Substitutions in an antibody Fv against a Streptomyces dehydrogenase

The target is a Streptomyces dehydrogenase, possibly a single domain of it: MADWNTSDIPDQRGRVVVVTGANSGLGYVTARELARKGARVVLACRSEARGAEAGDRLAAELPGAEVELGRLDLGTSAP

The starting Fv, numbered sequentially along each chain: VH: DVQLQESGPGLVKPSQSLSLTCSVTGYSITSHGAWSWIRQFPGNKLEWMGYISGSGYTVFNPSLKSRFSITRDTSKNQFFLKLNSVTTEDTATYYCTRYGVFDEGKAFWGQGTSVTVSS VL: DIQLTQTTSSLSASLGDRVTISCRASQDISIFLNWYQQKPDGTVKLLIYYTSRLASGVPSRFTASGSGRDYSLAISNLEQEDIATYFCQQILSGRLTFGGGTKLEIK

A model of the two together, with the target as the first chain:
Amino acid sequence: MADWNTSDIPDQRGRVVVVTGANSGLGYVTARELARKGARVVLACRSEARGAEAGDRLAAELPGAEVELGRLDLGTSAP
Amino acid sequence: DVQLQESGPGLVKPSQSLSLTCSVTGYSITSHGAWSWIRQFPGNKLEWMGYISGSGYTVFNPSLKSRFSITRDTSKNQFFLKLNSVTTEDTATYYCTRYGVFDEGKAFWGQGTSVTVSS
Amino acid sequence: DIQLTQTTSSLSASLGDRVTISCRASQDISIFLNWYQQKPDGTVKLLIYYTSRLASGVPSRFTASGSGRDYSLAISNLEQEDIATYFCQQILSGRLTFGGGTKLEIK
């Protein structure tokens, strides 16, 4: 069986990528590996606290990458 | 037109704290980007100290983490450096900068402020 | 820690020349390399981000490339305003380290 491998992700410089479910698991790894390829990554999590934790973790891992916390307004009005 | 301006004391005694302000006009510090402190030592060596993001998370140079903090006042559109327990080795020109890749590689540097740590 | 080496500390060239400034990393830093220009009056400006992307307002006679551990900045058709010191910075991790700088003089 081939190992899962992010080395095949093409250059992402100049792209803004929204990653949902980025607070754990495959979503976090996806966000990190896109950021390693130069994407500006917006972490879109329903839980603001878990999104902030994922953002903090990603920033600690890749301090030079551009990461934002996105607002995920699913079924509710923004203030 | 975005402008960043450093302010603070030019002379600090050893063992005291250094506090600097970066005042930003023309762009909100709550927008995306890395709102950063960088210093330049005598002899021209540059050192990244840390940043605060538009969303408020901070990232620090590990060699400074026990002495260094960044805070902000979003109502005044300012961010701050505090460096504790300074020595003569902290003598440098201090720059505040903003970097954001999405904005077509726009990065803005302040003019720099000279800080001497001396008895 | 990731170290960056700019082996040429100063460089002299004539107006209209093309020069290349090198930066070598102690490990693979992928795309995470920026270039900065510092004028003699101390003002600093970003030239290149993510190895080869030209920053806003920078003339196209500045180009850059690299991968892995080896990176370069090229300046074509040198002009008087290019008198400056040029720094690389790795933005991958850790201390986000700068190179030692290369001072460019024009004769």

All structures and effects on binding here are computed rather than measured, with each verdict reflecting how a structure prediction model rates the interface.

Problem 1. What does light S30->P/I91->L do to the starting design?

Solution. Predicted affinity hardly changes, so the starting design remains the current lead. Light 91 hydrogen bonds to target G64 backbone to backbone, and leucine keeps both this bond and the packing that isoleucine provides. Proline at light 30 gives up only a faint contact with target R36.

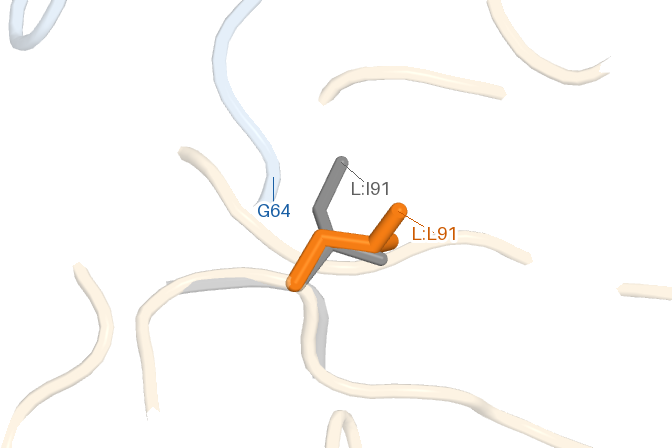
Light I91->L is shown beside target G64, with the old side chain gray, the new one orange and the target blue. Each close-up shows one of several predicted models, with close polar atoms joined by dashes; the text goes by what most predictions agree on, which may be fewer bonds.

Problem 2. How does the design fare with heavy S31->K/H32->G/A34->F and light S93->N?

Solution. It is far inferior by the score and is set aside. Heavy H32, in CDR-H1, hydrogen bonds to target R40 and rests against target E68, whereas the other replaced residues make little or no contact. Glycine removes that side chain, but the variant cannot be placed reliably on the target, so the cause is uncertain.

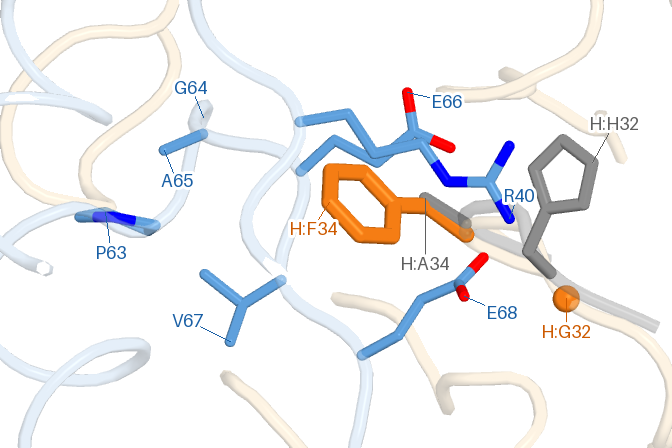
Heavy A34->F/H32->G is overlaid on the earlier pose, near target R40 and P63 through E68.

Problem 3. What follows from heavy H32->G/D103->A?

Solution. Predicted affinity decreases sharply, and the current lead stands. No dependable pose emerges. Heavy D103, in CDR-H3, has no stable contact to lose, so suspicion falls on the glycine shared with the previous round. It may leave a gap or loosen CDR-H1, although neither round tests it alone.

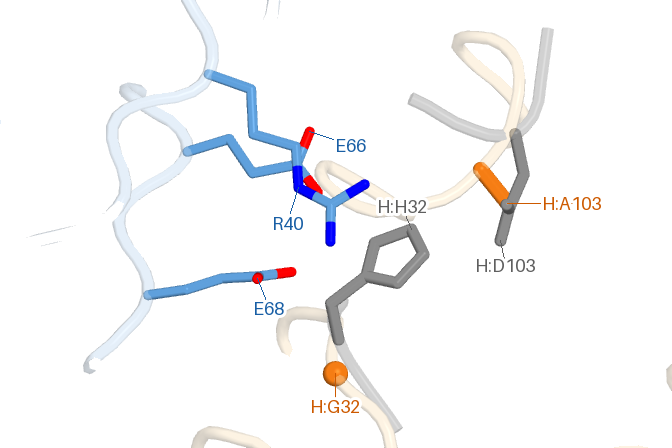
Heavy H32->G/D103->A is overlaid on the earlier pose, beside target R40, E66 and E68.

Problem 4. What should we expect of light F32->I/S52->L/L92->I/L96->I?

Solution. This variant is expected to be a much weaker binder and is dropped. In the current lead, light F32 lies against target R36, light S52 hydrogen bonds to target R13, and light L96 meets target P63, which light L92 also grazes. Losing an aromatic face and a hydroxyl beside arginines could matter, but the new pose is too uncertain to tell.

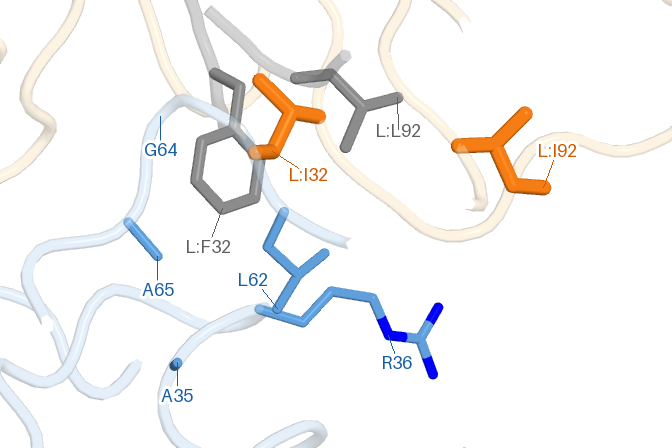
Light F32->I/L92->I appears with target A35, R36, L62, G64 and A65.

Problem 5. Where does heavy Y51->R with light L92->I/S93->V/L96->I take us?

Solution. The set is predicted to impair binding severely, and we keep the current lead. All the replaced residues border target P63: heavy Y51 bonds to its backbone, light L96 packs against it, and the others brush it. Reshaping this surface may spoil the fit around the proline, though there is no trustworthy pose to confirm that.

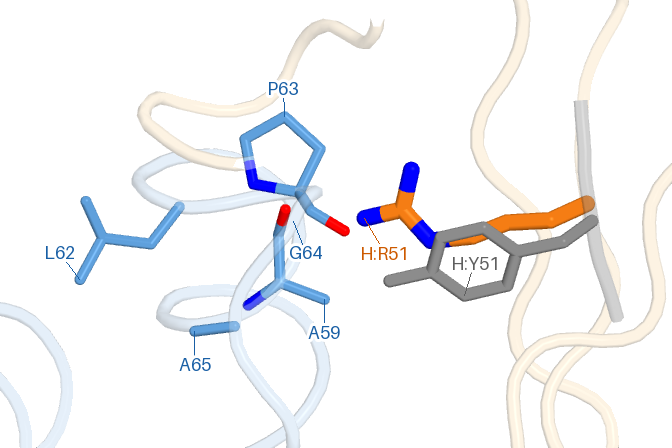
Heavy Y51->R is superimposed on the earlier pose, near target A59 and L62 through A65.

Problem 6. What is the effect of heavy S31->K/A34->L/V101->I with light S52->N?

Solution. Predicted affinity increases, and this becomes the current lead. Heavy L34 just reaches target P63 and A65, where alanine makes no lasting contact. Heavy I101 keeps the backbone bond to target E66, light N52 keeps the bond to target R13, and heavy K31 stays unengaged.

Elsewhere, heavy S55 and V59 gain packing against target L69 and A59 respectively, while light R53 loses its bond to target R13. More extensive packing may explain the gain, but no single substitution can claim it.

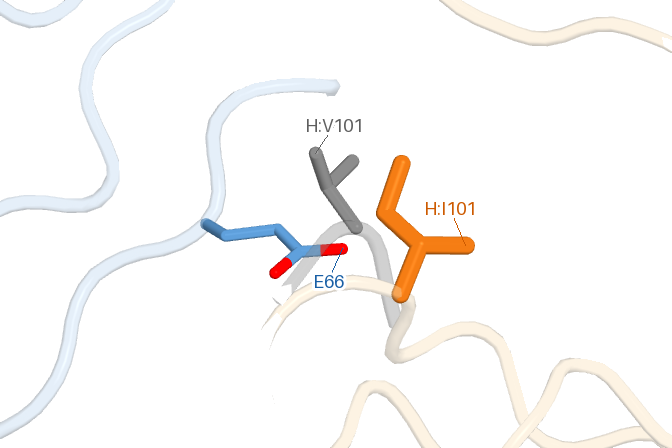
Heavy V101->I is shown next to target E66.

Problem 7. How does heavy Y57->E with light F32->A/Y50->W/I91->Y compare?

Solution. It is far inferior by the score and is discarded. In the current lead, heavy Y57 covers target G55, D56 and A59, light F32 meets target R36, and light Y50 lies against target R13 and G38. Glutamate might repel target D56, alanine removes an aromatic surface, and tyrosine at light 91 might crowd target G64. Without a reliable pose, these remain guesses.

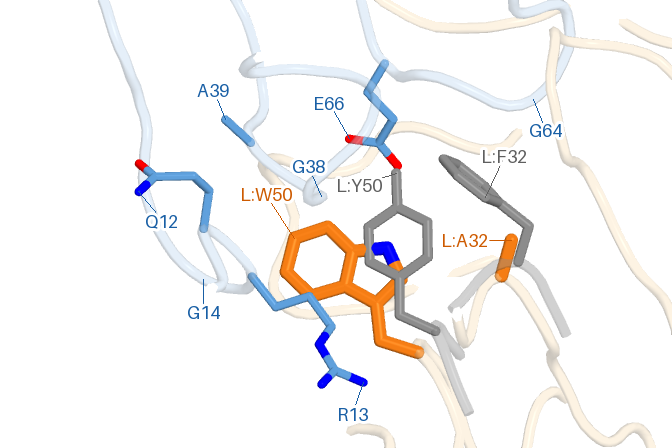
Light Y50->W/F32->A is overlaid on the earlier pose, near target R13, G38, G64 and E66.

Problem 8. What happens with heavy S55->A/Y57->L and light I31->P/L96->M?

Solution. Predicted affinity decreases steeply, leaving the current lead in place. Each substitution alters a packing contact: heavy S55 with target L69, heavy Y57 with the target helix around D56, light I31 with target R13 and K37, and light L96 with target P63. Proline could also distort CDR-L1, but the complex is too poorly defined to assign blame.

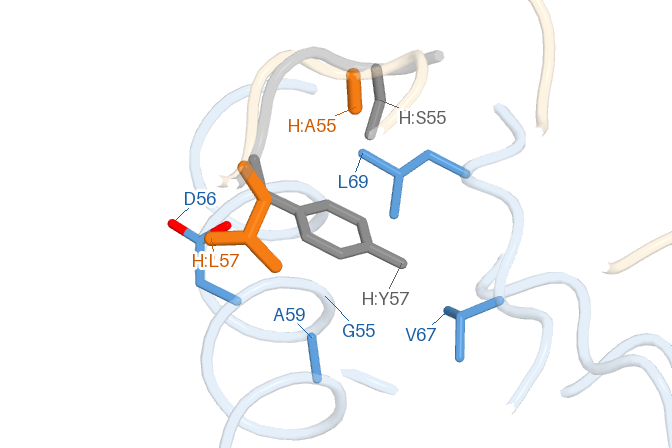
Heavy Y57->L/S55->A is laid onto the earlier pose, beside target G55, D56, A59, V67 and L69.

Problem 9. What does heavy D103->G/E104->G do?

Solution. The pair is predicted to impair binding and is not kept. Neither acidic residue holds a steady contact, and the glycines only skim target V67 and E66. The pose shifts, however. Heavy Y51 moves its hydrogen bond from target P63 to A60, while heavy H32 and S55 lose their packing on target R40 and L69. A more flexible CDR-H3 may permit a less favorable seating here.

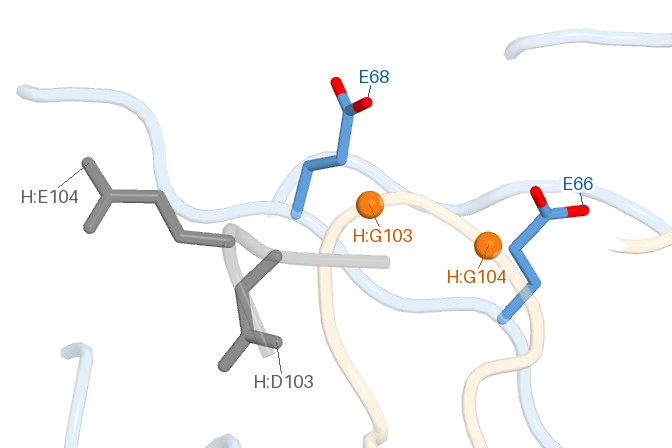
Heavy D103->G/E104->G appears near target E66 and E68, with the old binder laid onto the new pose.

Problem 10. And what of heavy H32->F/D103->G?

Solution. It is about level by the score, so the current lead stays. Heavy H32 packs against target R40, whereas phenylalanine finds no consistent partner, and heavy 103 is unengaged before and after. The backbone of heavy F102 gains a bond to target E66, perhaps offsetting the lost packing.

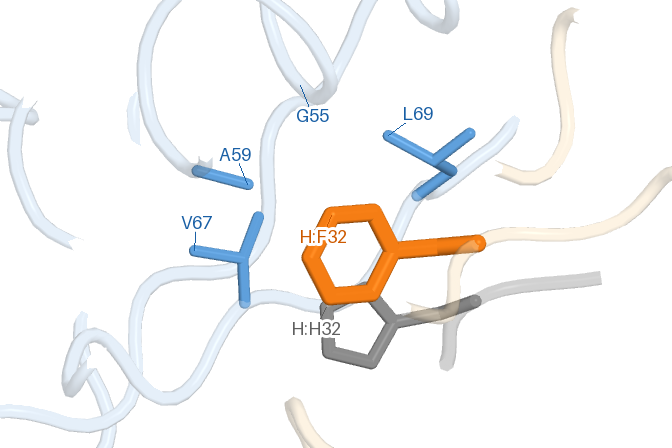
Heavy H32->F appears near target G55, A59, V67 and L69, with the old binder laid onto the new pose.

Problem 11. Which way does heavy Y57->H with light S30->F/R53->K/G94->S move the prediction?

Solution. The variant is expected to be a weaker binder and is left behind. Light F30 gains packing against target R36 and K37, and light S94 bonds to the backbone of target A60. However, heavy H57 retains only target D56 from tyrosine's helix patch, and light K53 lets go of target R13. The pose also shifts, breaking the bond from heavy Y51 to target P63. The losses apparently outweigh the additions.

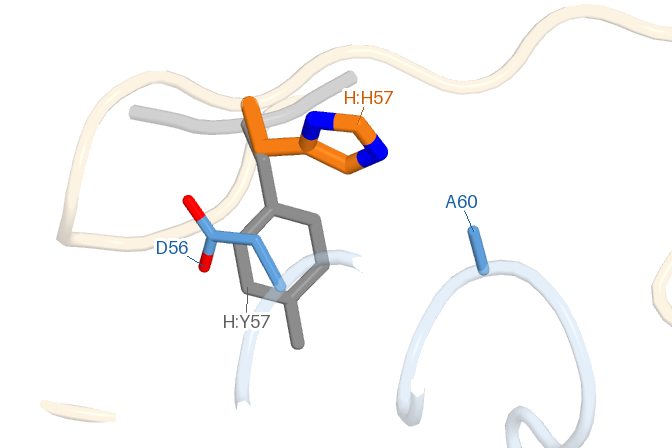
Heavy Y57->H is drawn with target D56 and A60, the old binder overlaid on the new pose.

Problem 12. What comes of heavy E104->G with light I91->A?

Solution. The pair is predicted to improve binding and gives us a new current lead. Heavy G104 bonds through its backbone to target E66, which the glutamate does not steadily engage. Light A91 preserves the backbone bond to target G64.

The pose shifts, and heavy H32 leaves target R40 to pack against target G55 and bond with target D56 and the V67 backbone. Heavy Y51 and S55 lose their links to target P63 and L69. Smaller side chains and less negative charge may allow a closer approach, but round 9 shows that glycine at heavy 104 does not guarantee a gain.

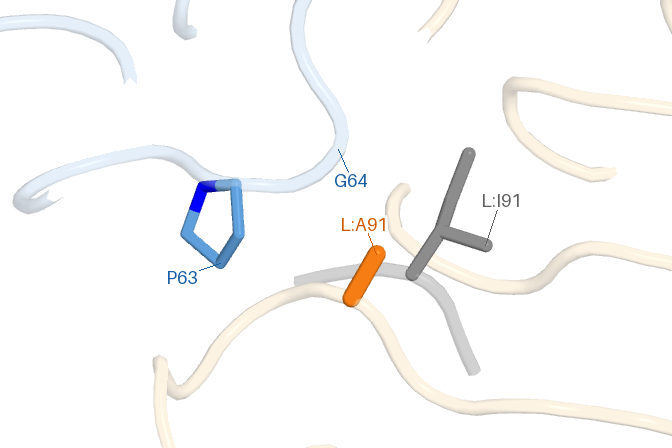
Light I91->A is shown beside target P63 and G64.

Problem 13. How do heavy L34->N/I101->V and light Y50->V/L92->E perform together?

Solution. Predicted affinity decreases greatly, and the set is rejected. Light V50 still holds target R13 but loses tyrosine's contacts with target G38, A65 and E66. Polar heavy N34 scarcely reaches target A59, against which leucine packs, and heavy H32 loses its bond to target D56. Contacts at heavy 101 and light 92 change little. Reduced packing may contribute, as may the new negative charge near target E61.

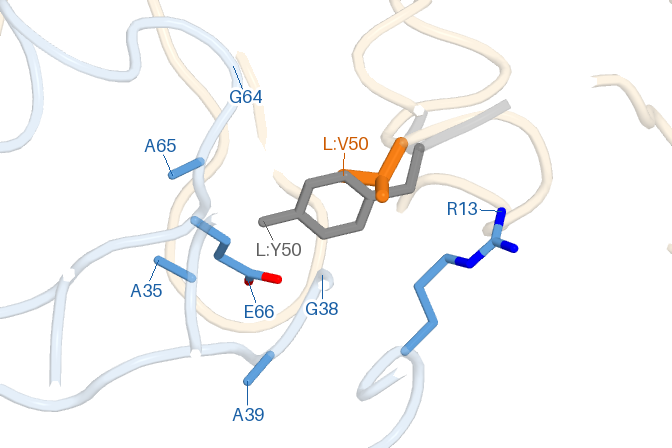
Light Y50->V appears among target R13, G38, A65 and E66.

Problem 14. What would you predict for heavy K31->N/Y99->I with light N52->Y/L92->F?

Solution. This design is inferior by the score and goes no further. Heavy I99 loses the ring's packing against target P63, and light Y52 loses the hydrogen bond to target R13. Heavy 31 and light 92 remain marginal. Heavy H32 also gives up its bonds to target D56 and V67, and a new backbone bond from heavy I101 to target V67 seems insufficient compensation.

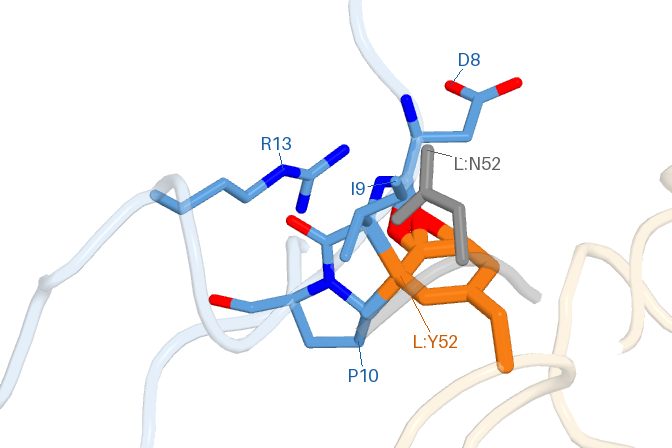
Light N52->Y is drawn with target D8, I9, P10 and R13.

Problem 15. What results from heavy Y57->S with light Y49->W?

Solution. Predicted affinity is essentially unchanged, and the current lead is retained. Serine at heavy 57 loses tyrosine's bond to the backbone of target D56. At light 49, a framework position, the larger tryptophan turns a glancing contact with target E66 into packing. The pose shifts, and the gains and losses appear to cancel.

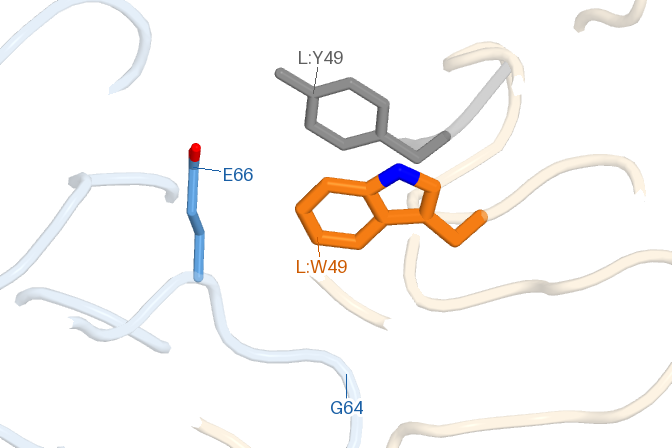
Light Y49->W is shown near target G64 and E66.

Problem 16. How does the interface respond to light Y50->D/L92->I?

Solution. The variant is expected to bind about equally well and is not adopted. Light D50 abandons tyrosine's broad contacts, including target R13, G38 and E66, and merely grazes target G64. Light 92 stays peripheral. Light R53 forms a salt bridge with target E66, which may compensate. Losing this tyrosine therefore need not, by itself, explain round 13.

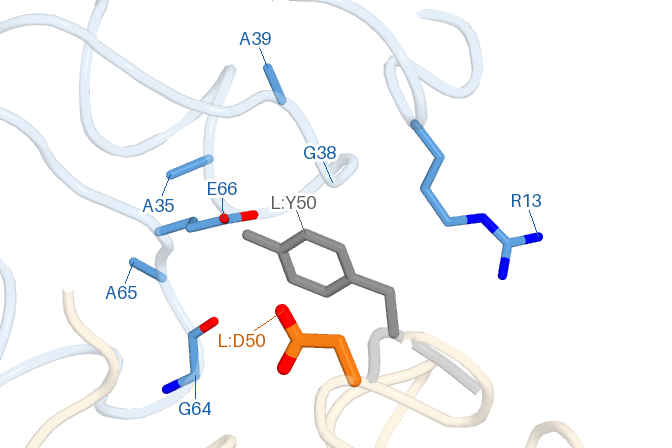
Light Y50->D appears with target R13, G38, G64, A65 and E66.

Problem 17. What does heavy H32->F/D103->G do when applied to the current lead as it now stands?

Solution. Predicted affinity increases greatly, and both substitutions are kept. Heavy F32 exchanges histidine's hydrogen bonds for packing across target A52, G55, D56, V67 and L69, a largely nonpolar patch of helix and strand that suits an aromatic ring. Heavy D103 bonds through its backbone to target E68 but brings like charges together. Glycine removes that conflict and pairs with the backbone of target V67, as heavy I101 now does too. Heavy L34 gains packing against target D56 and A60, while heavy S53, G54 and S55 release target D56.

The same pair is neutral in round 10. The likely difference is the pose adopted in round 12, which brings both positions against these parts of the target.

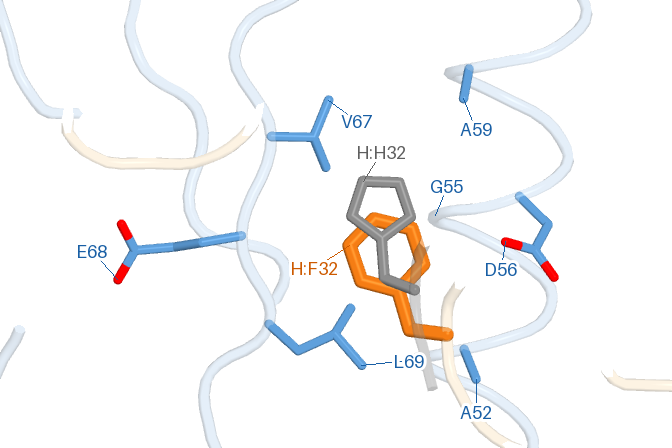
Heavy H32->F is shown among target A52, G55, D56, V67 and L69.

The best design overall comes from round 17 and is far superior to the start by the score. It carries heavy S31->K/H32->F/A34->L/V101->I/D103->G/E104->G and light S52->N/I91->A.

Its sequence is: VH: DVQLQESGPGLVKPSQSLSLTCSVTGYSITKFGLWSWIRQFPGNKLEWMGYISGSGYTVFNPSLKSRFSITRDTSKNQFFLKLNSVTTEDTATYYCTRYGIFGGGKAFWGQGTSVTVSS VL: DIQLTQTTSSLSASLGDRVTISCRASQDISIFLNWYQQKPDGTVKLLIYYTNRLASGVPSRFTASGSGRDYSLAISNLEQEDIATYFCQQALSGRLTFGGGTKLEIK

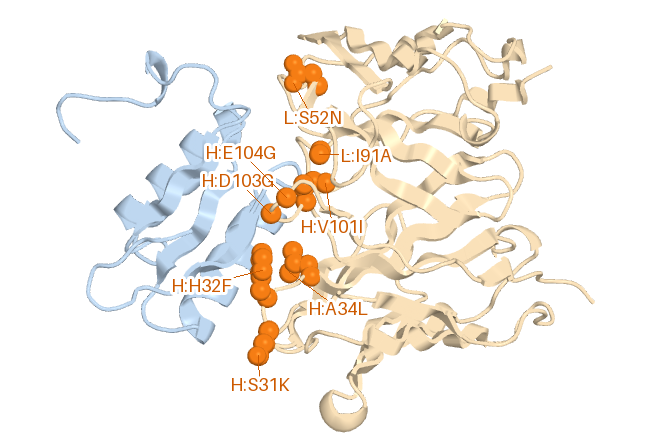
The whole final complex shows the target in pale blue and the binder in pale orange, with side chains that differ from the start as orange spheres.

What, then, does this target want from a binder? The predictions favor an aromatic ring at heavy 32, spanning the target helix and the strand at V67 and L69, with a nonpolar leucine at heavy 34 against target D56, A59 and A60. Heavy K31 adds a salt bridge to target E48. In CDR-H3, they favor backbone hydrogen bonds to target E66 and V67, made by heavy I101 and the glycines at heavy 103 to 105. Acidic side chains seem best avoided here in the final pose, given the nearby target E66 and E68.

Around target P63 and G64, the favored design packs heavy Y99 and light L96 against the proline and bonds through the backbone of light 91, where alanine suffices. Light I31, F32, Y50 and R53 cover the target surface around R13, R36 and K37, although light Y50 can be traded away in a variant that gains a salt bridge.

The predictions counsel against glycine at heavy 32 and against replacing light F32 or L96, with the caveat that each is tested only alongside other substitutions. They also favor judging a side chain in its present pose, since a pair that is neutral in one seating can bring a large predicted gain in another.